# Reading a nanobody interface with a YCII-related domain-containing protein

Target, a YCII-related domain-containing protein from Actinomycetes (possibly a single domain of it): MEPALQETFLMERYWPGAGRADVATAEEHLCRAAGELSRDGIPIRIVSSTWVPADEVVLTLFEAGEEDDVLEVSRRGGYPFDRMQRVEVVTEASRRWRGYDEHVRYQAR

Starting nanobody: QVQLQESGGGLVQAGDSLRLSCAASGRISTFLAMGWFRQAPGKEREFVAASAFEDNYADSVKGRFTISRNNAKNTVYLQMNSLKPEDTAVYYCVASKKGNVNSVLDPSRYDYWGQGTQVTVSS

In silico complex, binder last:
């Protein structure tokens, strides 16, 4: 069986007035929803979530088989968003590190 | 292509009830909002109700209309009670994949529109 193809999606939520606790609670719900789909065999995971307080925005990066899977995570998690786009992560040519991340902080120079 | 198909419209008397249904057909998709707009002759389209993360109602229908959804079937319902002649309009089913609940009242949010079903309330 071939591994499922994965796409990358960036979810942007504009969230005026949110505090740290609000963001943490909402992200917990989102992670739980993604875990539910993953346990049901739907390939999806949250790669990262970045809160930018100055811009009042939370940016969540997903790997998923299709956009509808990310929309389902949003729905189950009760997590609204303003924009969702398929993206490609542009990194330095360190491709062999993708599946094994033990030295990233140590090698930053 | 996704198509929205309304049903349940018709001619009724003031004070009657009607239930509208709308089902998505074609490629199955997750919608984050489904709802209803209406347009009376000679008037602009107006928001009636939408179900997203919360249910939202126009002031003119609150307490009389109830929206509900079956997410697994991409189906939305509008229970219309205590109908008035001013409820006479073509009712359009709408759907969106956008997650922003603050814009459910804006018709430009909805990329999917049904063909409409006529509701006529005679006095």
């Amino acid at each position: 069986m071939e591994p499922a193809l994965q796409e990358t999606f960036l979810m942007e939520r504009y969230w005026p007035g949110a505090g740290r606790a609000d963001v943490a609670t909402a992200e917990e719900h989102l992670c739980r929803a993604a875990g539910e789909l993953s346990r049901d065999g739907i390939p999806i995971r949250i790669v990262s979530s970045t809160w930018v307080p100055a811009d009042e925005v939370v940016l969540t990066l997903f790997e998923a088989g299709e956009e509808d899977d990310v929309l389902e995570v949003s729905r189950r998690g009760g997590y609204p968003f303003d924009r969702m786009q398929r993206v490609e992560v542009v990194t330095e040519a360190s491709r062999r590190w993708r599946g094994y991340d033990e030295h990233v902080r140590y090698q930053a120079r | 292509q996704v198509q929205l198909q309304e049903s349940g419209g018709g001619l009724v008397q003031a004070g009657d009830s009607l239930r509208l249904s709308c089902a998505a057909s074609g490629r199955i998709s997750t919608f984050l909002a489904m709802g209803w707009f209406r347009q009376a002759p000679g008037k602009e389209r107006e928001f009636v109700a939408a179900s997203a993360f919360e249910d939202n109602y126009a002031d003119s229908v609150k307490g009389r209309f109830t929206i509900s959804r079956n997410n697994a079937k991409n189906t939305v319902y509008l229970q219309m009670n205590s109908l008035k002649p001013e409820d006479t309009a073509v009712y359009y089913c709408v759907a969106s994949k956008k997650g922003n609940v603050n814009s459910v009242l804006d018709p430009s949010r909805y990329d999917y529109w049904g063909q409409g079903t006529q509701v006529t309330v005679s006095s």

The site on the target has a helical part, where Leu71 and Ser74 lie among the charged Asp68, Glu72 and Arg75. A loop of Gly78, Tyr79, Pro80 and Phe81 follows and leads into a strand at Asp82. Residues are numbered sequentially along each chain, not by an antibody scheme.

The starting nanobody meets the helix with CDR1: its Ser29 hydrogen-bonds to target Asp68, its Thr30 rests on Leu71, and its Leu32 lies against Leu71, Arg75 and Phe81. Phe53 of CDR2 covers target Gly78, Tyr79 and Pro80, while framework Asn71 touches target Arg75. In CDR3, Lys97 forms a salt bridge with target Asp68 and leans on Leu71, and Asn100 hydrogen-bonds to target Asp82 and, backbone to backbone, to Phe81.

All structures and binding outcomes here are computed, and none has been measured. Each trial makes replacements in the best nanobody so far, called the template, and is compared with it.

Trial 1. Ile28Phe in CDR1 and Phe53Leu in CDR2 are together predicted to destabilize the complex. In the template, Ile28 only grazes target Asp68, whereas Phe53 lies across the target loop. Leucine is still hydrophobic but lacks the flat ring, which may matter there. The variant cannot be placed reliably on the target, and neither replacement can be blamed alone. The starting design remains the template.

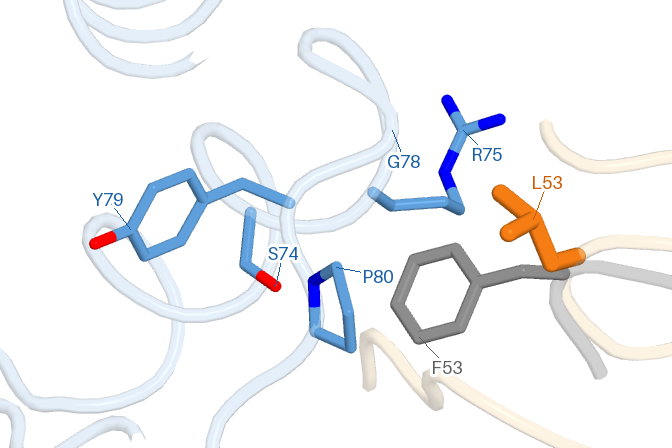
Phe53Leu is shown with target Ser74, Arg75 and Gly78 to Pro80, with the old side chain gray, the new one orange and target residues blue. Here and below, any dashes link polar atoms that lie close in one sampled model; the text follows the consensus of the predictions, so the two can differ.

Trial 2. Leu105Pro in CDR3 brings a large predicted gain. Neither residue makes lasting contact with the target, so the effect appears indirect. Elsewhere, binder Thr30 now reaches target Glu72 and binder Val101 settles on target Pro80, while binder Asn100 loses its hydrogen bond to target Asp82. Proline restricts the backbone and may hold CDR3 in a shape that suits the site. Pro105 is carried forward in the new template.

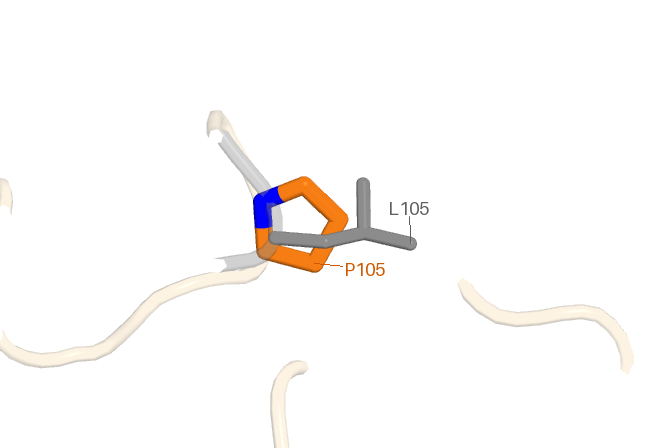
Leu105Pro is shown with no target residue near enough to draw.

Trial 3. Thr30Ile in CDR1 is computed to be strongly unfavorable. Threonine sits against target Leu71 and Glu72; isoleucine keeps Leu71 but touches Asp68 instead of Glu72. Both side chains branch next to the backbone, so isoleucine's extra length may fit this part of the helix poorly. The template keeps Thr30.

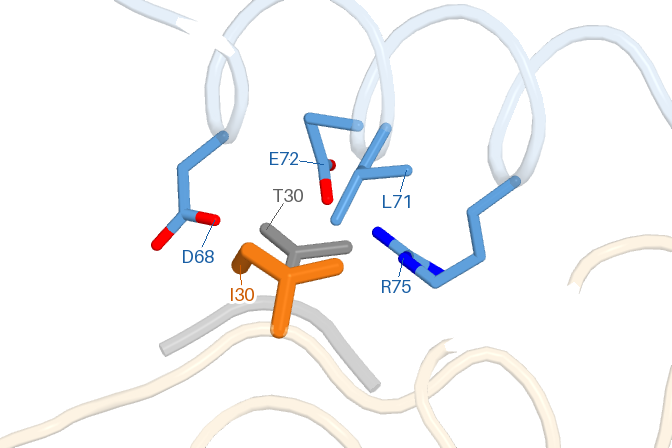
Thr30Ile appears beside target Asp68, Leu71, Glu72 and Arg75.

Trial 4. With Ser29Asn in CDR1 and Phe53Leu in CDR2, the design comes out far behind in the prediction. Ser29 only brushes target Asp68 in this template, while Phe53 still covers target Gly78 to Pro80. Losing the ring is again a plausible cost, but the variant has no dependable modelled position and the two effects cannot be separated.

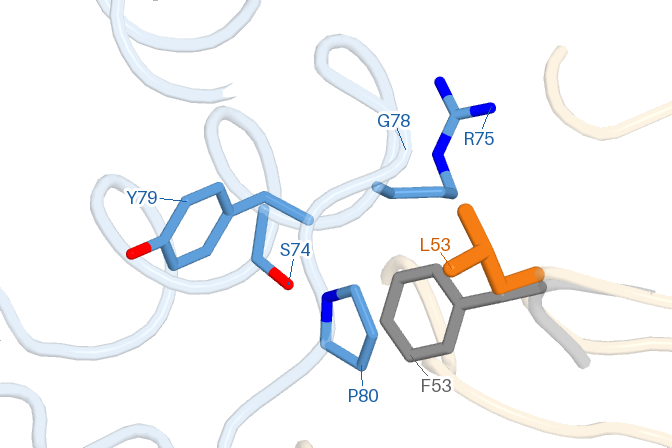
Phe53Leu is overlaid on the template's pose, near target Gly78, Tyr79 and Pro80.

Trial 5. For Phe53Tyr in CDR2 with Asn100Ser in CDR3, the predicted effect is strongly negative. Tyrosine retains the contacts with the target loop and adds a hydrogen bond to target Ser74. Serine preserves the backbone bond to target Phe81. These contacts do not explain the loss, a reminder that an added hydrogen bond does not guarantee a better design.

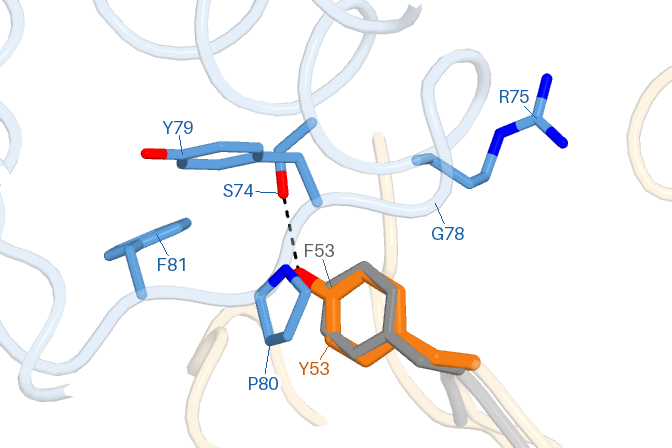
Phe53Tyr is drawn with target Ser74, Arg75 and Gly78 to Phe81.

Trial 6. Ser29Asn and Phe31Leu, both in CDR1, give a large predicted loss. The original residues have only glancing contact with the target, Ser29 with Asp68 and Phe31 with Arg75, yet the variant finds no reliable placement. Direct contacts offer little explanation; one or both residues may help shape CDR1.

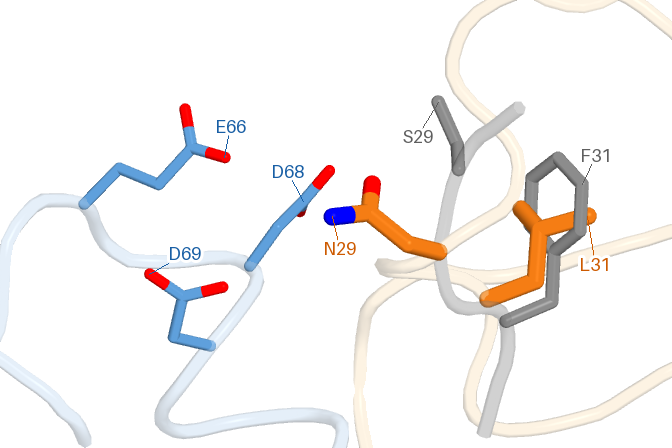
Ser29Asn and Phe31Leu are superimposed on the template's pose, with target Glu66, Asp68 and Asp69.

Trial 7. The CDR1 pair Thr30Gly and Phe31Asp is predicted to destabilize the complex greatly. Glycine removes the side chain that rests on target Leu71 and Glu72, and it makes the backbone more flexible. Aspartate could in principle pair with target Arg75, but it also brings negative charge toward a helix bearing Asp68 and Glu72. Either might hurt, though the variant's geometry is too uncertain to tell.

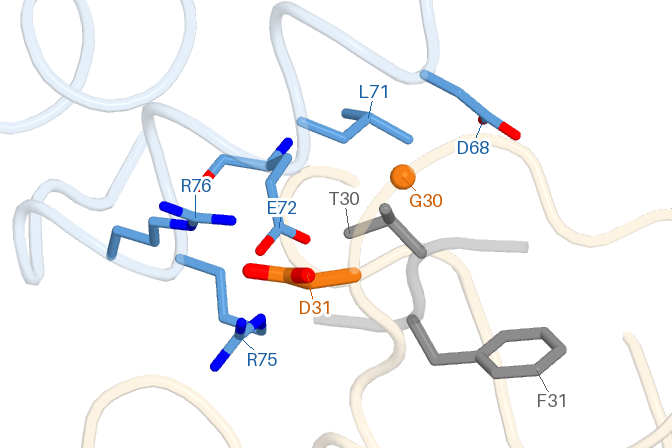
Thr30Gly and Phe31Asp are set on the template's pose, beside target Asp68, Leu71, Glu72 and Arg75.

Trial 8. Thr30Ala alone comes out far behind in the prediction. Like isoleucine, alanine touches target Asp68 and Leu71 and gives up Glu72. Binder framework Arg69 also comes close to the similarly charged target Arg75, at an unknown cost. Since a larger and a smaller side chain both fare badly, position 30 seems to need something near threonine's size.

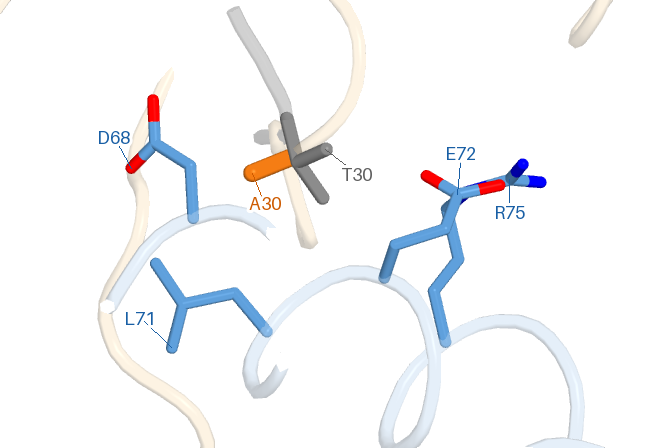
Thr30Ala is seen with target Asp68, Leu71, Glu72 and Arg75.

Trial 9. Val101Phe in CDR3 is computed to be unfavorable. Valine rests on target Pro80, whereas phenylalanine holds no consistent contact with the target. Binder Asn100 regains its hydrogen bond to target Asp82, but that does not make up the difference. The ring is probably too bulky to sit where valine does.

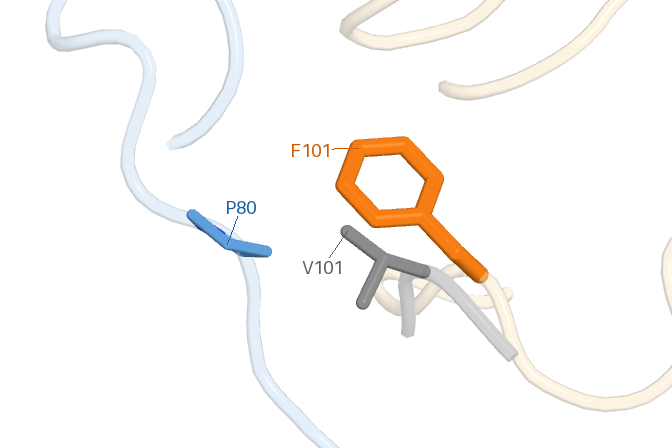
Val101Phe is shown with target Pro80.

Trial 10. Lys97Ile in CDR3 produces a large predicted loss. Lysine does two jobs in the template: its charged tip pairs with target Asp68, and its long side chain lies against target Leu71. Isoleucine offers hydrocarbon without the charge or the reach, which may be why the variant has no well-defined position on the target.

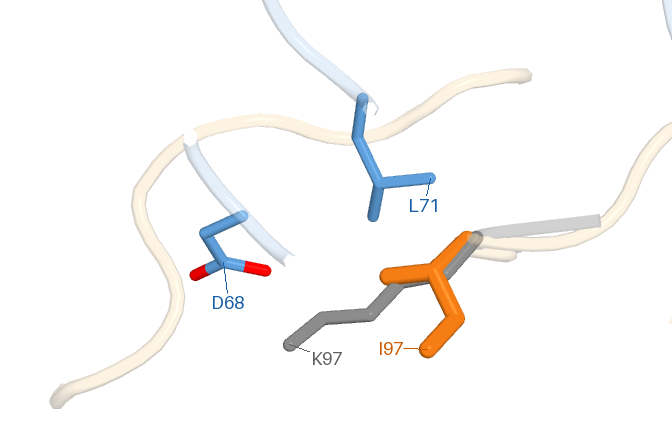
Lys97Ile is overlaid on the template's pose, next to target Asp68 and Leu71.

Trial 11. The predicted effect of Gly99Lys in CDR3 is strongly negative. The template's Gly99 makes a main-chain hydrogen bond with the backbone of target Phe81, and the variant yields no trustworthy arrangement. Although such a bond needs no side chain, it may depend on the close approach or unusual backbone angles that glycine allows.

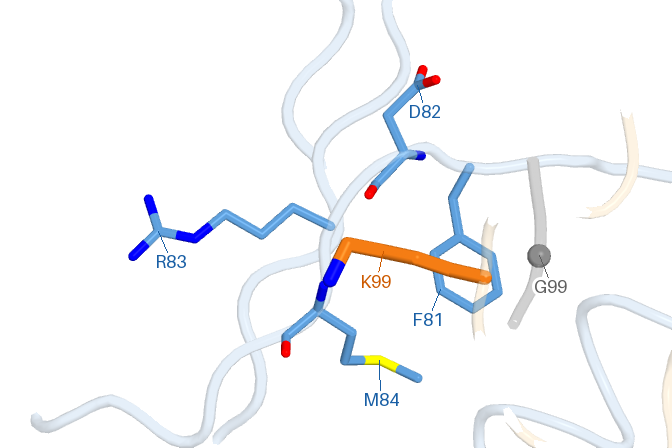
Gly99Lys is placed on the template's pose, with target Phe81, Asp82, Arg83 and Met84.

Trial 12. Ser29Leu with Thr30Ser in CDR1 is computed to be highly unfavorable. Serine at 30 keeps threonine's hydroxyl but drops a methyl group that may help it fit against target Leu71 and Glu72. Leucine at 29 puts a greasy group where serine skims target Asp68. Either could contribute, and the new contacts cannot be modelled with confidence.

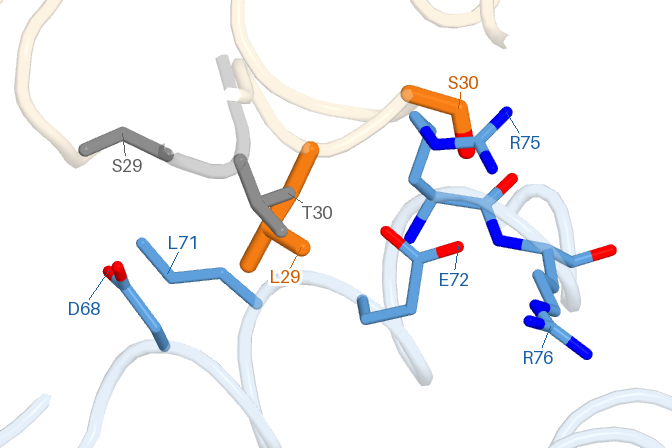
Ser29Leu and Thr30Ser are superimposed on the template's pose, near target Asp68, Leu71, Glu72 and Arg75.

Trial 13. Combining Leu32Gly in CDR1 with Asn100Lys in CDR3 is predicted to destabilize the complex severely. Leu32 spans the target's helix and loop by touching Leu71, Arg75 and Phe81, and glycine would leave that space empty. Lysine might also disturb the backbone bond from binder position 100 to target Phe81. Both are inferences, as no reliable arrangement emerges. The template still carries only Leu105Pro.

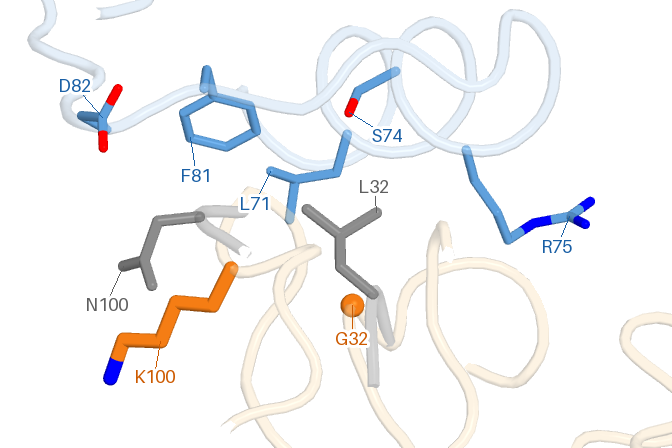
Leu32Gly and Asn100Lys are set on the template's pose, with target Leu71, Arg75, Phe81 and Asp82.

Trial 14. Thr30Val and Leu32Ile, both in CDR1, come out ahead in the prediction. Valine keeps the contacts with target Leu71 and Glu72, adds one with Asp68, and hydrogen-bonds to Asp68 through its backbone. Isoleucine touches the same target residues as leucine. Valine has nearly threonine's shape, so it plausibly preserves the fit with a more hydrophobic surface, but the credit belongs to the pair. The gain comes even though binder Arg69 again approaches target Arg75. Val30 and Ile32 join Pro105 in the template.

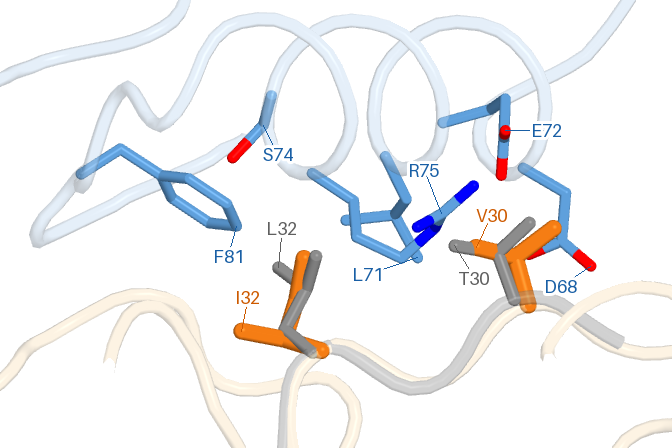
Thr30Val and Leu32Ile appear with target Asp68, Leu71, Glu72, Arg75 and Phe81.

Trial 15. Val30Arg in CDR1 with Phe53Tyr in CDR2 gives a large predicted loss. Arginine forms a salt bridge with target Glu72 and still touches Asp68, but loses Leu71 and the backbone bond to Asp68. Tyrosine keeps the loop contacts, touches target Arg75 and again bonds to Ser74. The new charge pair may not repay the lost close fit, or tyrosine's hydroxyl may carry a cost of its own.

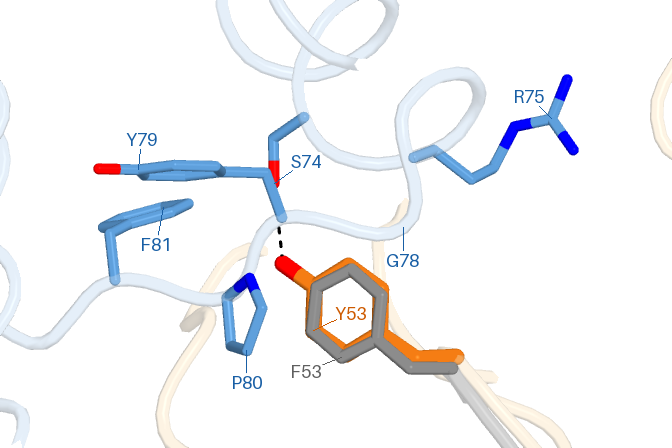
Phe53Tyr is shown among target Ser74, Arg75 and Gly78 to Phe81.

Trial 16. Lys97Asn in CDR3 is computed to be very unfavorable, and the variant's placement is uncertain. Asparagine is polar but short and neutral, so it cannot reproduce the salt bridge to target Asp68. Taken with Lys97Ile, this suggests that the position needs lysine's charge, its length, or both.

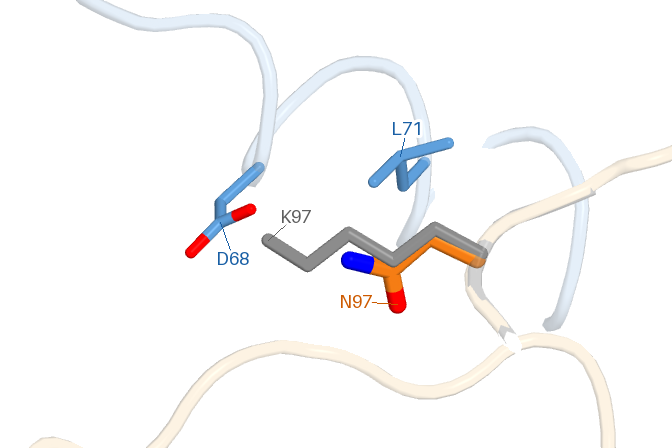
Lys97Asn is drawn beside target Asp68 and Leu71.

Trial 17. For Ser29Arg in CDR1 with Phe53Leu in CDR2, the predicted effect is sharply negative. Despite its positive charge, arginine only grazes target Asp68, as serine does. Leucine stays on target Tyr79 and Pro80 but loses Gly78. Reduced coverage of the loop is a likely cost, although Phe53Leu is not tested alone.

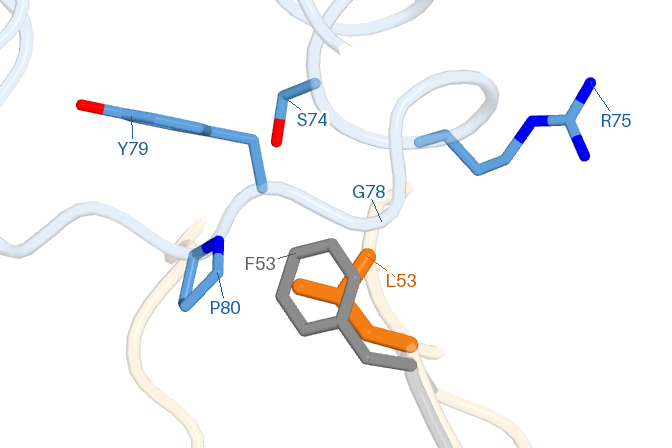
Phe53Leu is seen with target Ser74, Arg75 and Gly78 to Pro80.

Trial 18. Val30His in CDR1 and Lys98Met in CDR3 leave the design far behind in the prediction. Histidine puts a bulky polar ring where valine fits against target Asp68, Leu71 and Glu72. Lys98 has only marginal contact with target Phe81, though replacing it removes a charge. Crowding at position 30 would agree with earlier trials, but there is no dependable structure to confirm it.

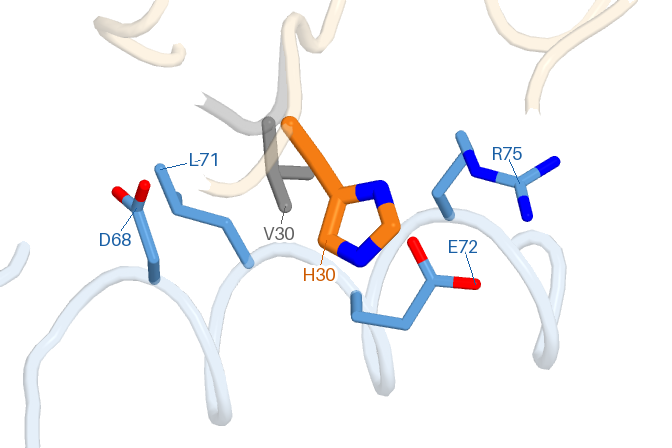
Val30His is overlaid on the template's pose, beside target Asp68, Leu71, Glu72 and Arg75.

Trial 19. Phe53Met in CDR2 is predicted to destabilize the complex strongly. Methionine touches target Arg75 and Gly78 but leaves Tyr79 and Pro80. Aromatic rings stack well against proline, and this single replacement suggests that a flexible hydrophobic chain cannot stand in for one here. The template keeps Phe53.

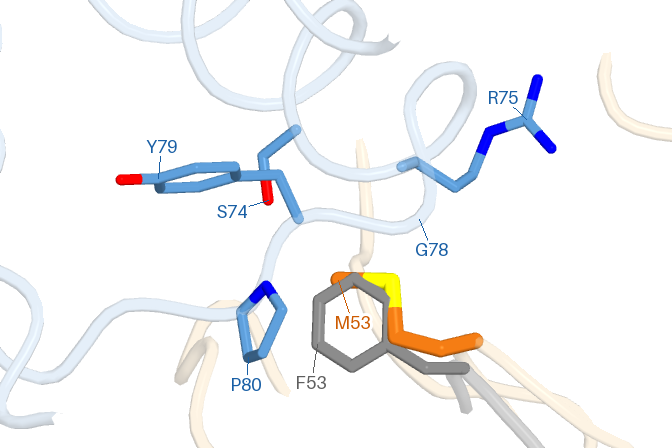
Phe53Met appears with target Ser74, Arg75, Gly78, Tyr79 and Pro80.

The best design overall is that of trial 14, carrying Thr30Val, Leu32Ile and Leu105Pro. It comes out far ahead of the start in the prediction, and its interface is modelled with moderate confidence.

Final nanobody: QVQLQESGGGLVQAGDSLRLSCAASGRISVFIAMGWFRQAPGKEREFVAASAFEDNYADSVKGRFTISRNNAKNTVYLQMNSLKPEDTAVYYCVASKKGNVNSVPDPSRYDYWGQGTQVTVSS

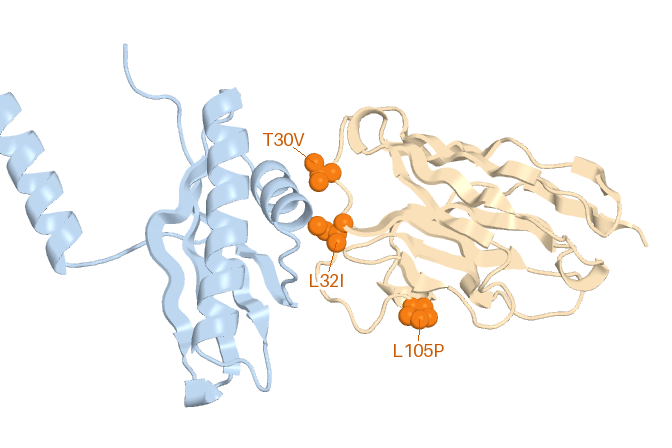
The whole final complex is shown with the target pale blue, the binder pale orange and side chains that differ from the start as orange spheres.

Against the target's helix, the predictions favor compact hydrophobic side chains beside a well-placed positive charge. Binder position 30 suits a small branched residue, valine or threonine, on target Leu71 and Glu72. Isoleucine or leucine at binder position 32 spans target Leu71, Arg75 and Phe81, with Val30 and Ile32 the best pairing tried. Binder Lys97 supplies the charge for target Asp68.

Along the target's loop, they favor phenylalanine at binder position 53 over Gly78 to Pro80, and valine at binder position 101 against Pro80. Binder Gly99 and Asn100 hold the backbone of target Phe81, and binder Pro105 helps without steady contact of its own, perhaps by shaping CDR3.

The predictions argue against enlarging or shrinking binder position 30, removing the ring at 53, neutralizing 97, or adding bulk at 99 or 101. Variants that gain a side-chain hydrogen bond or salt bridge can still fall behind, so preserving the close fit appears to matter more than adding polar contacts.